The site on bacterial desulfoferrodoxin posed a mixed chemical problem: its loops and strands set acidic side chains, a lysine, cysteines and aliphatic groups among exposed backbone, and a nanobody had to accommodate them all at once.

Target sequence: MTERDQIYKCSICGNIVEVKHAGAGELACCGKSMIVLNANTEDAAIEKHVPQIESTEDGIVVRVGKVDHPMDNDHYIEWITLVAGNEVKTVYLTPNEEPVATFAVTAEEITVYAYCNLHGLWKSNM

Starting nanobody: QGQLVESGGGLVQPGGSLRLSCADAGDYFSLRIMAWYRQAPGKERELVARILNNGAIHYADFVKGRFTISRDNAKSTLYLQMNSLKPEDTAMYYCARYDYGGGGAGLDMYWGQGTRVTVSA

Computed backbone of the complex, before any changes:
């Protein structure tokens, strides 16, 4: 059984899907059940992934992480997502860009996510 | 998970060449991220080269164009061509296969037993 807005990933090939409509069935890819993603919230290694949120006059700047994450062809932050109330905004990043996104937002309660193609989903709140 | 079996290591003089192979007995080889790591005595295991299933490649800085990672999906085999070998390259070389089973569905790694490379005069 799925829930709307859940993110699932194939443990073999890495396909990622987001549930737009909840169903009673099981999501499968590559002959196996897909894994629901639960975002990590604490850095445990040299490499930092927890998004850092900085307020601006009209919104926020999100930088990943306390020390900029690598942005190499095989290892980079693929996307940063802002969730504020019913609003969801995603910025996709590519190798050789800075691991940074800027969002125009007025809400006081926000959650940001960052996805690393090797080290998975990370989040922080403001 | 299938077993990873490395081969091709050995003793070689400085400036010489070796080709390492890693046979993957597991399913879905063409869909996997694969890598070579090495570990010298008394040191931590370090990345040598990584190849994604989409063909993107990363080499560690110390490689400096001397090594080439490649894969043959039809043979389920990963390769490391090592040229211009130096004494500093002496290490146990490990094949690694990535699964997305870690925290937040990040990497979880499966290792072979390694093949020894010794570079000495």
């Amino acid at each position: 059984m799925t829930e709307r807005d859940q993110i699932y990933k194939c443990s073999i090939c890495g396909n990622i899907v987001e549930v737009k409509h909840a169903g009673a069935g099981e999501l499968a890819c590559c002959g196996k059940s897909m894994i629901v993603l639960n975002a990590n919230t604490e850095d445990a290694a040299i490499e930092k992934h927890v998004p850092q949120i900085e307020s601006t006059e009209d919104g926020i700047v999100v930088r990943v992480g306390k020390v900029d994450h690598p942005m190499d062809n095989d290892h980079y932050i693929e996307w940063i997502t802002l969730v504020a109330g019913n609003e969801v905004k995603t910025v996709y990043l590519t190798p050789n860009e800075e691991p940074v996104a800027t969002f125009a937002v007025t809400a006081e309660e926000i959650t940001v996510y960052a996805y690393c193609n090797l080290h998975g989903l990370w989040k922080s709140n403001m | 998970q299938g077993q990873l079996v490395e081969s091709g290591g050995g003793l070689v003089q400085p400036g010489g060449s070796l080709r390492l192979s890693c046979a993957d007995a597991g399913d879905y080889f063409s869909l996997r991220i694969m890598a070579w790591y090495r570990q010298a005595p008394g040191k931590e295991r370090e990345l040598v080269a990584r190849i994604l299933n989409n063909g993107a490649i990363h080499y560690a800085d110390f490689v400096k164009g001397r090594f080439t990672i490649s894969r043959d999906n039809a043979k389920s085999t990963l390769y490391l061509q090592m040229n211009s070998l130096k004494p500093e390259d002496t290490a146990m070389y490990y094949c690694a296969r990535y699964d997305y089973g870690g925290g937040g569905a990040g990497l979880d790694m499966y290792w072979g037993q390694g093949t020894r490379v010794t570079v000495s005069a």

Every statement about binding here comes from a prediction, and the structures too were computed rather than measured. Numbering is sequential along each chain, with no antibody scheme.

At the start, the binder's CDR1 lay against target Ile12, Cys13 and Cys30, CDR2 faced target Asp74, and CDR3 reached target Lys9, Ser11, Asn40, Leu118 and Leu121. A script made each mutant from the template, meaning the best design so far. Substituted residues are always the binder's, and their contact partners the target's.

The first mutant had phenylalanine in place of Arg50, which formed a salt bridge with Asp74, and isoleucine in place of Leu107, which held Leu118 through packing and a backbone hydrogen bond. Computed binding went down sharply. No reliable pose emerged, but losing the charge pair was a plausible cause.

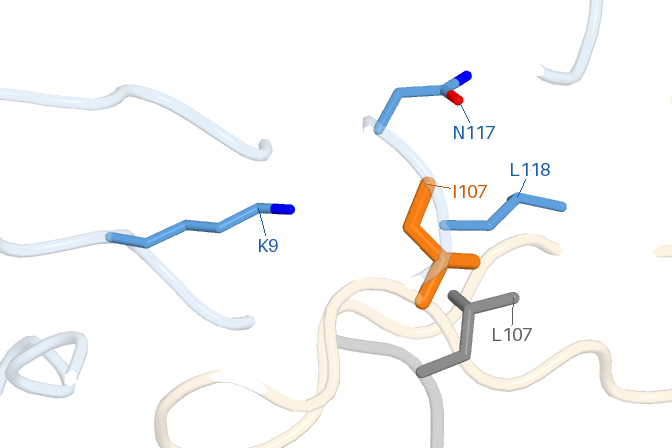
Isoleucine in place of Leu107 near target Lys9, Asn117 and Leu118, with the old side chain gray, the new one orange and target residues blue. These views use one predicted model apiece and draw its polar contacts as dashes; only those that persist from model to model count as bonds in the text.

Next came asparagine in place of Ala56, which grazed Asn73, and phenylalanine in place of Gly104, whose backbone bonded to Asn40 and Leu121. The pair was predicted to destabilize the complex. Its geometry was uncertain; perhaps a ring could not fit where the backbone approached so closely.

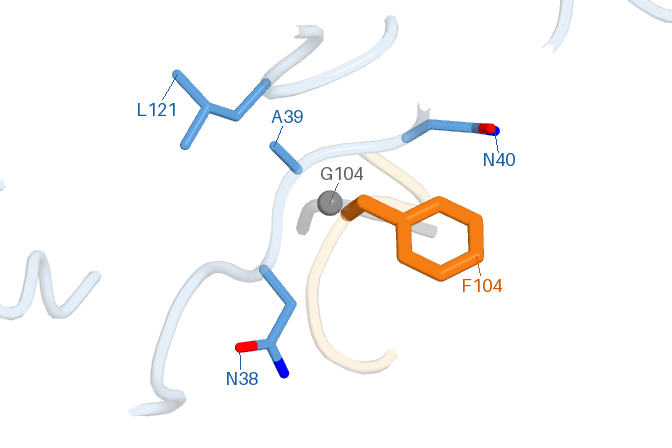
Phenylalanine in place of Gly104, with target Asn38, Asn40 and Leu121.

Histidine in place of Arg50, the partner of Asp74, was combined with lysine in place of Gly103, whose backbone bonded to Asn40. Computed binding fell, and the binder could not be placed with confidence. Histidine, shorter and mostly neutral, probably replaced arginine poorly.

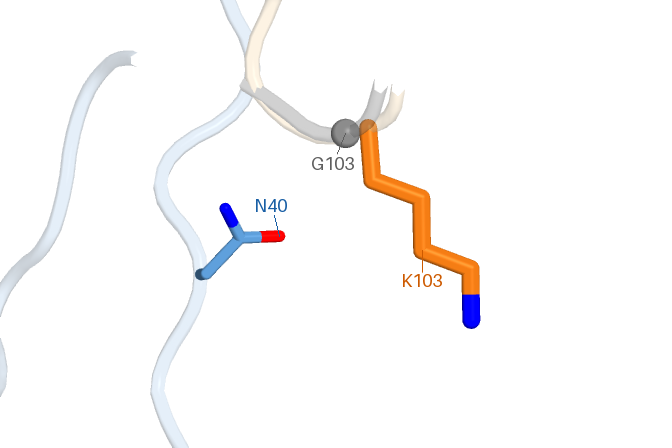
Lysine in place of Gly103, beside target Asn40.

Another mutant carried arginine in place of His58, which rested on Asp74, and phenylalanine in place of Leu107, on Leu118. It was predicted to stabilize the complex and became the template. Arg58 formed salt bridges with Asp72 and Asp74, while Phe107 kept the packing and backbone bond to Leu118. Better charge pairing may have outweighed losses in CDR1, where Tyr28 left Cys30 and Arg32 left Ile12.

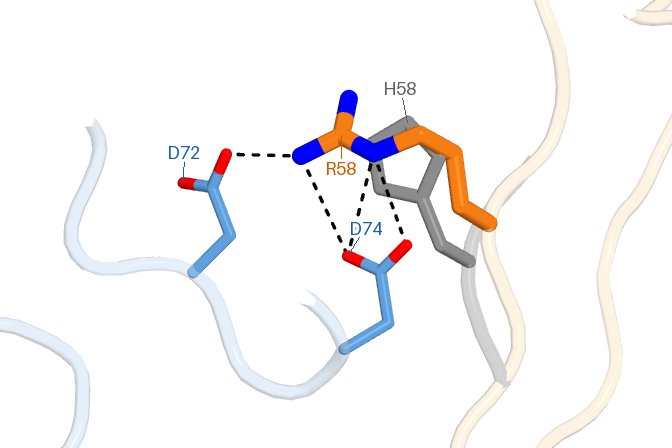
Arginine in place of His58, with target Asp72 and Asp74.

In CDR1, tryptophan went in place of Tyr28, which lay on Ile12, and histidine in place of Leu31, which covered Ile12 and Cys13. Computed binding went down. Those contacts survived and Trp28 added Cys30, so the contacts did not explain the decline.

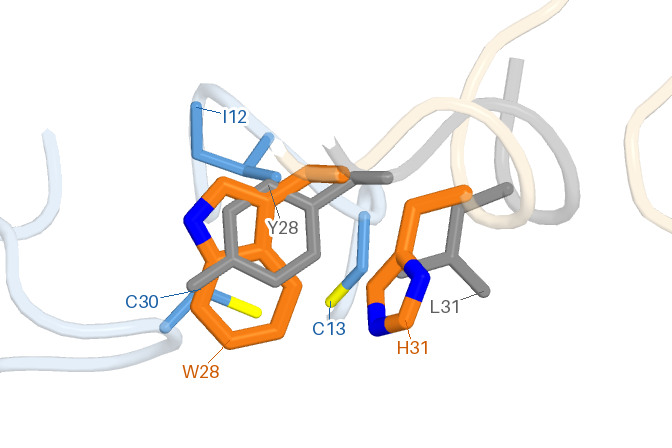
Histidine in place of Leu31 and tryptophan in place of Tyr28, with target Ile12, Cys13 and Cys30.

Isoleucine in place of Leu52, against Asp74, came with aspartate in place of Ala105, which touched Leu37 and bonded through its backbone to Lys9. The prediction was a less stable complex. Ile52 still met Asp74, but Asp105 lost its predecessor's contacts and only brushed Asn40, Leu118 and His119, suggesting that a carboxylate fitted badly there.

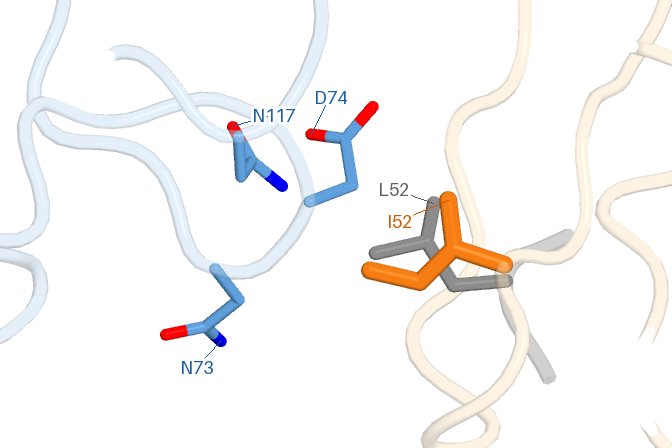
Isoleucine in place of Leu52, with target Asn73, Asp74 and Asn117.

The next substitutions were leucine in place of Arg50, still paired with Asp74, and phenylalanine in place of Gly101, which scarcely reached Ile35. Computed binding dropped steeply, leaving no trustworthy pose. As with phenylalanine and histidine at position 50, the missing positive charge was the likely problem.

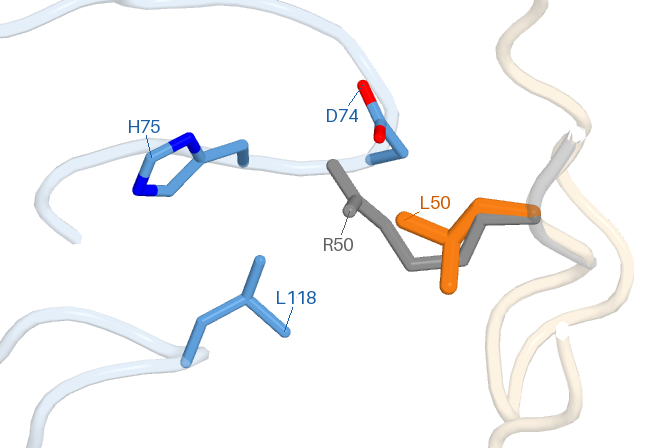
Leucine in place of Arg50, laid onto the template's pose, with target Asp74, His75 and Leu118.

Leucine in place of Arg58, which bridged Asp72 and Asp74, accompanied isoleucine in place of Gly104, backbone-bonded to Leu121. This was predicted to destabilize the complex greatly. No dependable structure resulted, but leucine cannot form salt bridges, and a branched residue may have strained the loop.

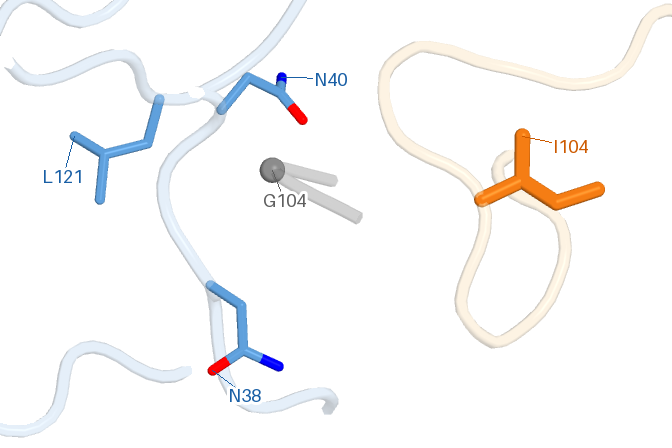
Isoleucine in place of Gly104, laid onto the template's pose, with target Asn38, Asn40 and Leu121.

Then came arginine in place of Leu52, on Asp74, and phenylalanine in place of Tyr100, which lay across Lys9, Ser11 and Gly14. A large fall in computed binding followed, with the pose unresolved. Crowding beside binder Arg50 and Arg58, or loss of the tyrosine hydroxyl, could have been responsible.

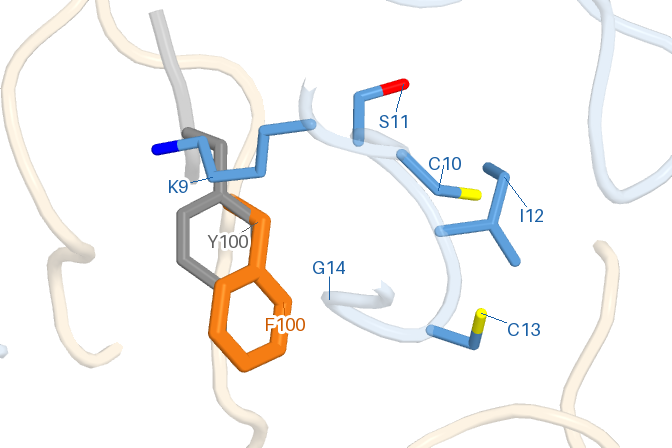
Phenylalanine in place of Tyr100, with target Lys9 through Gly14.

Glutamate in place of Asp99, which had no steady partner, was paired with glycine in place of Ala105, which contacted Lys9 and Leu37. Computed binding went up, and both were carried forward. Gly105 gave up Leu37 but kept the backbone bond to Lys9, Glu99 stayed free, and binder Arg50 regained packing against Leu118. A more flexible loop may have settled more easily.

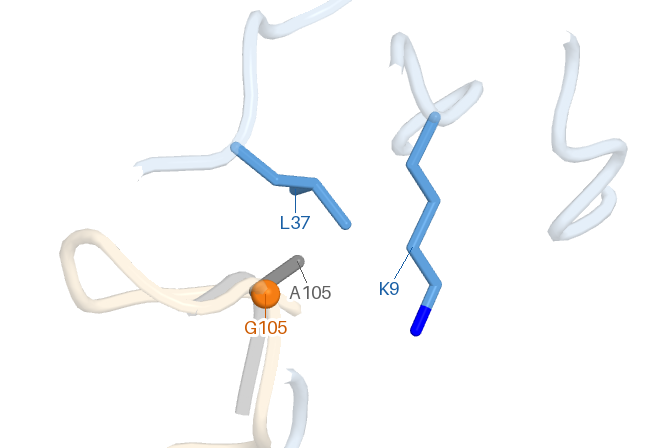
Glycine in place of Ala105, with target Lys9 and Leu37.

That template received alanine in place of Tyr98, which skimmed Leu118, and asparagine in place of Gly103, now backbone-bonded to Asn38. Together they were predicted to destabilize the complex. Asn103 lost that bond, Ala98 made no lasting contact, and binder Arg50 slipped off Leu118. The loop possibly needed glycine's freedom or the ring's support.

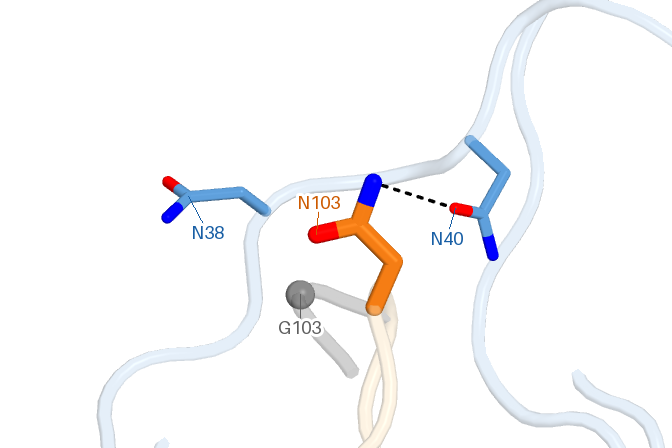
Asparagine in place of Gly103, with target Asn38 and Asn40.

With asparagine in place of Leu52, on Asp74, and histidine in place of Tyr98, at the edge of Leu118, computed binding declined. Asn52 added a hydrogen bond to the Asp74 backbone, but His98 had no steady contact and binder Arg50 again left Leu118. The new bond may not have repaid the cost of desolvating an amide.

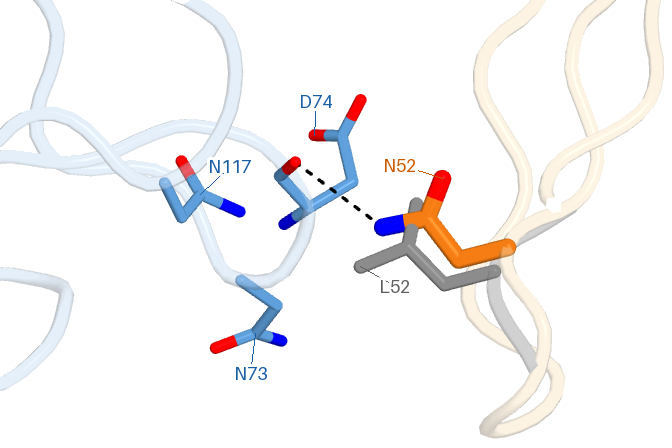
Asparagine in place of Leu52, with target Asn73, Asp74 and Asn117.

The following mutant had aspartate in place of Ile33, marginally touching Leu118, and threonine in place of Met109, which lacked a stable contact. It was predicted to stabilize the complex and took over as template. Neither new residue engaged the target steadily, so the effect was probably indirect. Binder Asn53 bonded to the Cys13 backbone, Tyr28 recovered Cys30 and Arg32 recovered Ile12, although binder Leu31, Tyr100 and Gly103 shed contacts.

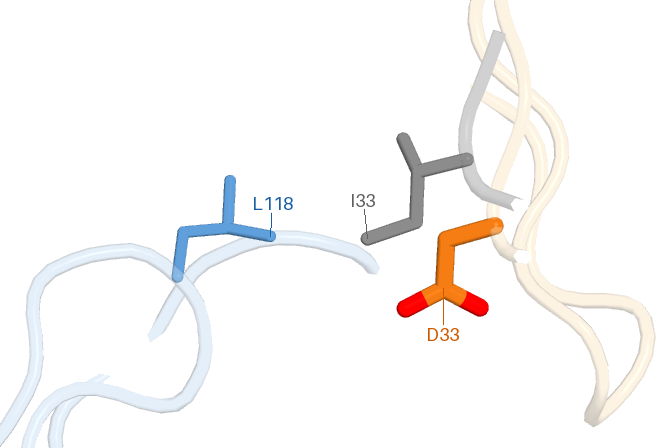
Aspartate in place of Ile33, near target Leu118.

Valine in place of Leu31, on Cys13, was tried with serine in place of Arg32, on Ile12. Computed binding rose, and the template adopted both. Val31 held Cys13, Ser32 only grazed Ile12, and binder Tyr98 now packed against Leu118. Smaller side chains may have let the binder seat better.

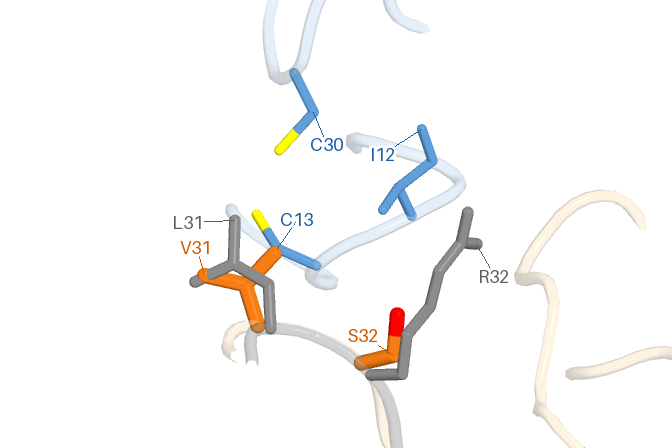
Valine in place of Leu31 and serine in place of Arg32, with target Ile12, Cys13 and Cys30.

In CDR3, threonine went in place of Glu99, which now brushed Ser11, and aspartate in place of Tyr100, which covered Lys9 and Ser11 and bonded to the latter's backbone. Severe destabilization was predicted, without a credible pose. A small carboxylate presumably could not replace the ring's surface, even near a lysine.

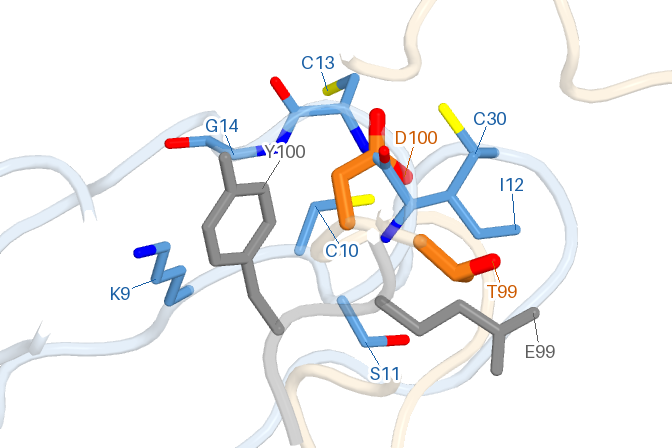
Aspartate in place of Tyr100 and threonine in place of Glu99, laid onto the template's pose, with target Lys9 through Gly14 and Cys30.

Leucine returned in place of both Val31, on Cys13, and Phe107, on Leu118. Computed binding went down. Leu31 only skimmed Ile12, Cys13 and Cys30, while Leu107 preserved the Leu118 contacts. Looser CDR1 packing or a smaller surface against Leu118 could account for it.

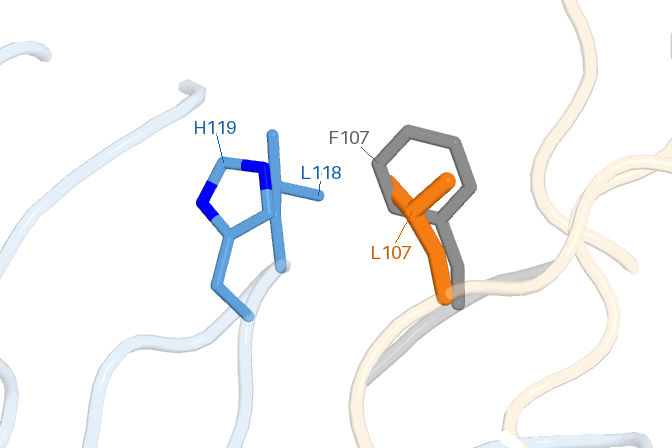
Leucine in place of Phe107, with target Leu118 and His119.

Phenylalanine in place of Arg58, the partner of Asp72 and Asp74, came with methionine in place of Phe107, on Leu118. These were predicted to destabilize the complex strongly. Met107 retained its contacts, whereas Phe58 lay on Asn73 and Asp74 without salt bridges, and binder Leu52 and Ala56 lost Asp74. That pointed to the missing charge.

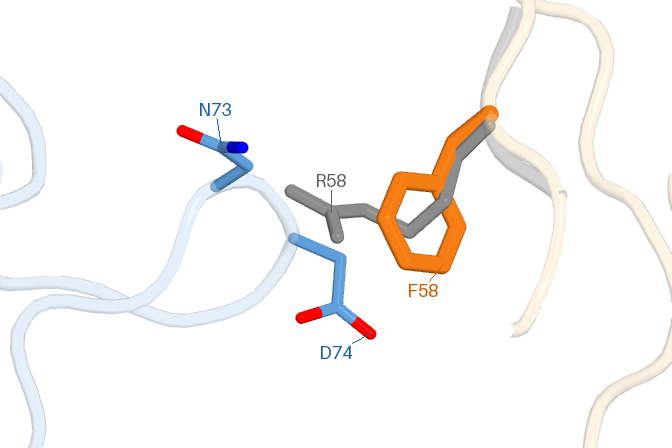
Phenylalanine in place of Arg58, with the old binder laid onto the new pose, beside target Asn73 and Asp74.

Leucine in place of Ala56, which sat against Asp74, was joined by tyrosine in place of Gly102, which had no regular partner. Computed binding fell a long way. Tyr102 reached Ile35, but Leu56 merely grazed Asn73, binder Arg58 lost its packing on Asp72, Tyr98 left Leu118, and Gly104 lost its bond to Leu121. Added bulk seemed to displace both loops.

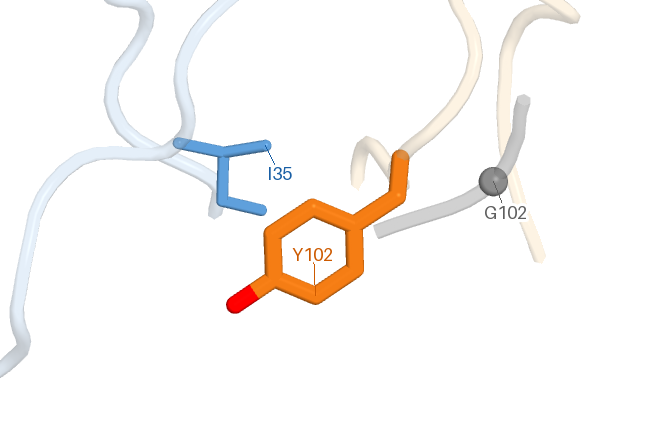
Tyrosine in place of Gly102, with the old binder laid onto the new pose, beside target Ile35.

The best design overall carried Val31, Ser32, Asp33, Arg58, Glu99, Gly105, Phe107 and Thr109, and its computed binding was far above that of the start.

Final nanobody: QGQLVESGGGLVQPGGSLRLSCADAGDYFSVSDMAWYRQAPGKERELVARILNNGAIRYADFVKGRFTISRDNAKSTLYLQMNSLKPEDTAMYYCARYEYGGGGGGFDTYWGQGTRVTVSA

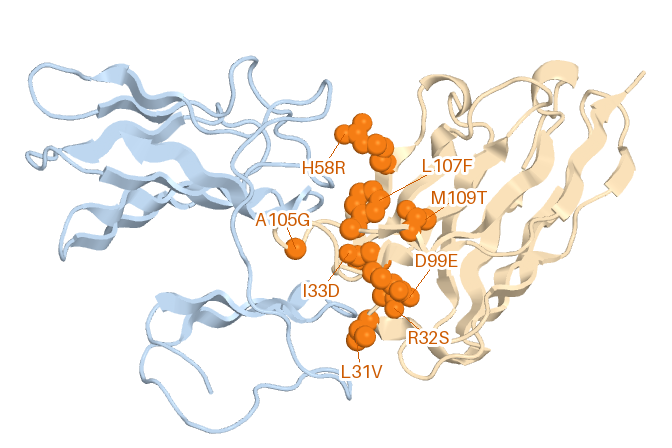
The final complex, with the target pale blue, the binder pale orange and side chains that differ from the start as orange spheres.

Because substitutions came in pairs, preferences at single positions remain inferences. The predictions favored arginines at binder positions 50 and 58, facing the acidic patch of target Asp72 and Asp74, with Leu52 and a small Ala56 alongside. They favored aromatic rings in CDR3, with Tyr100 over target Lys9 and Ser11, and Tyr98 and Phe107 against target Leu118. Glycines at 103 to 105 suited backbone bonding to target Asn40, Leu121 and Lys9, while binder Tyr28, a compact Val31 and Asn53 covered target Ile12, Cys13 and Cys30. The predictions argued against removing either arginine, replacing Tyr100, or loading the glycine run with bulky or charged side chains, even when that added a contact.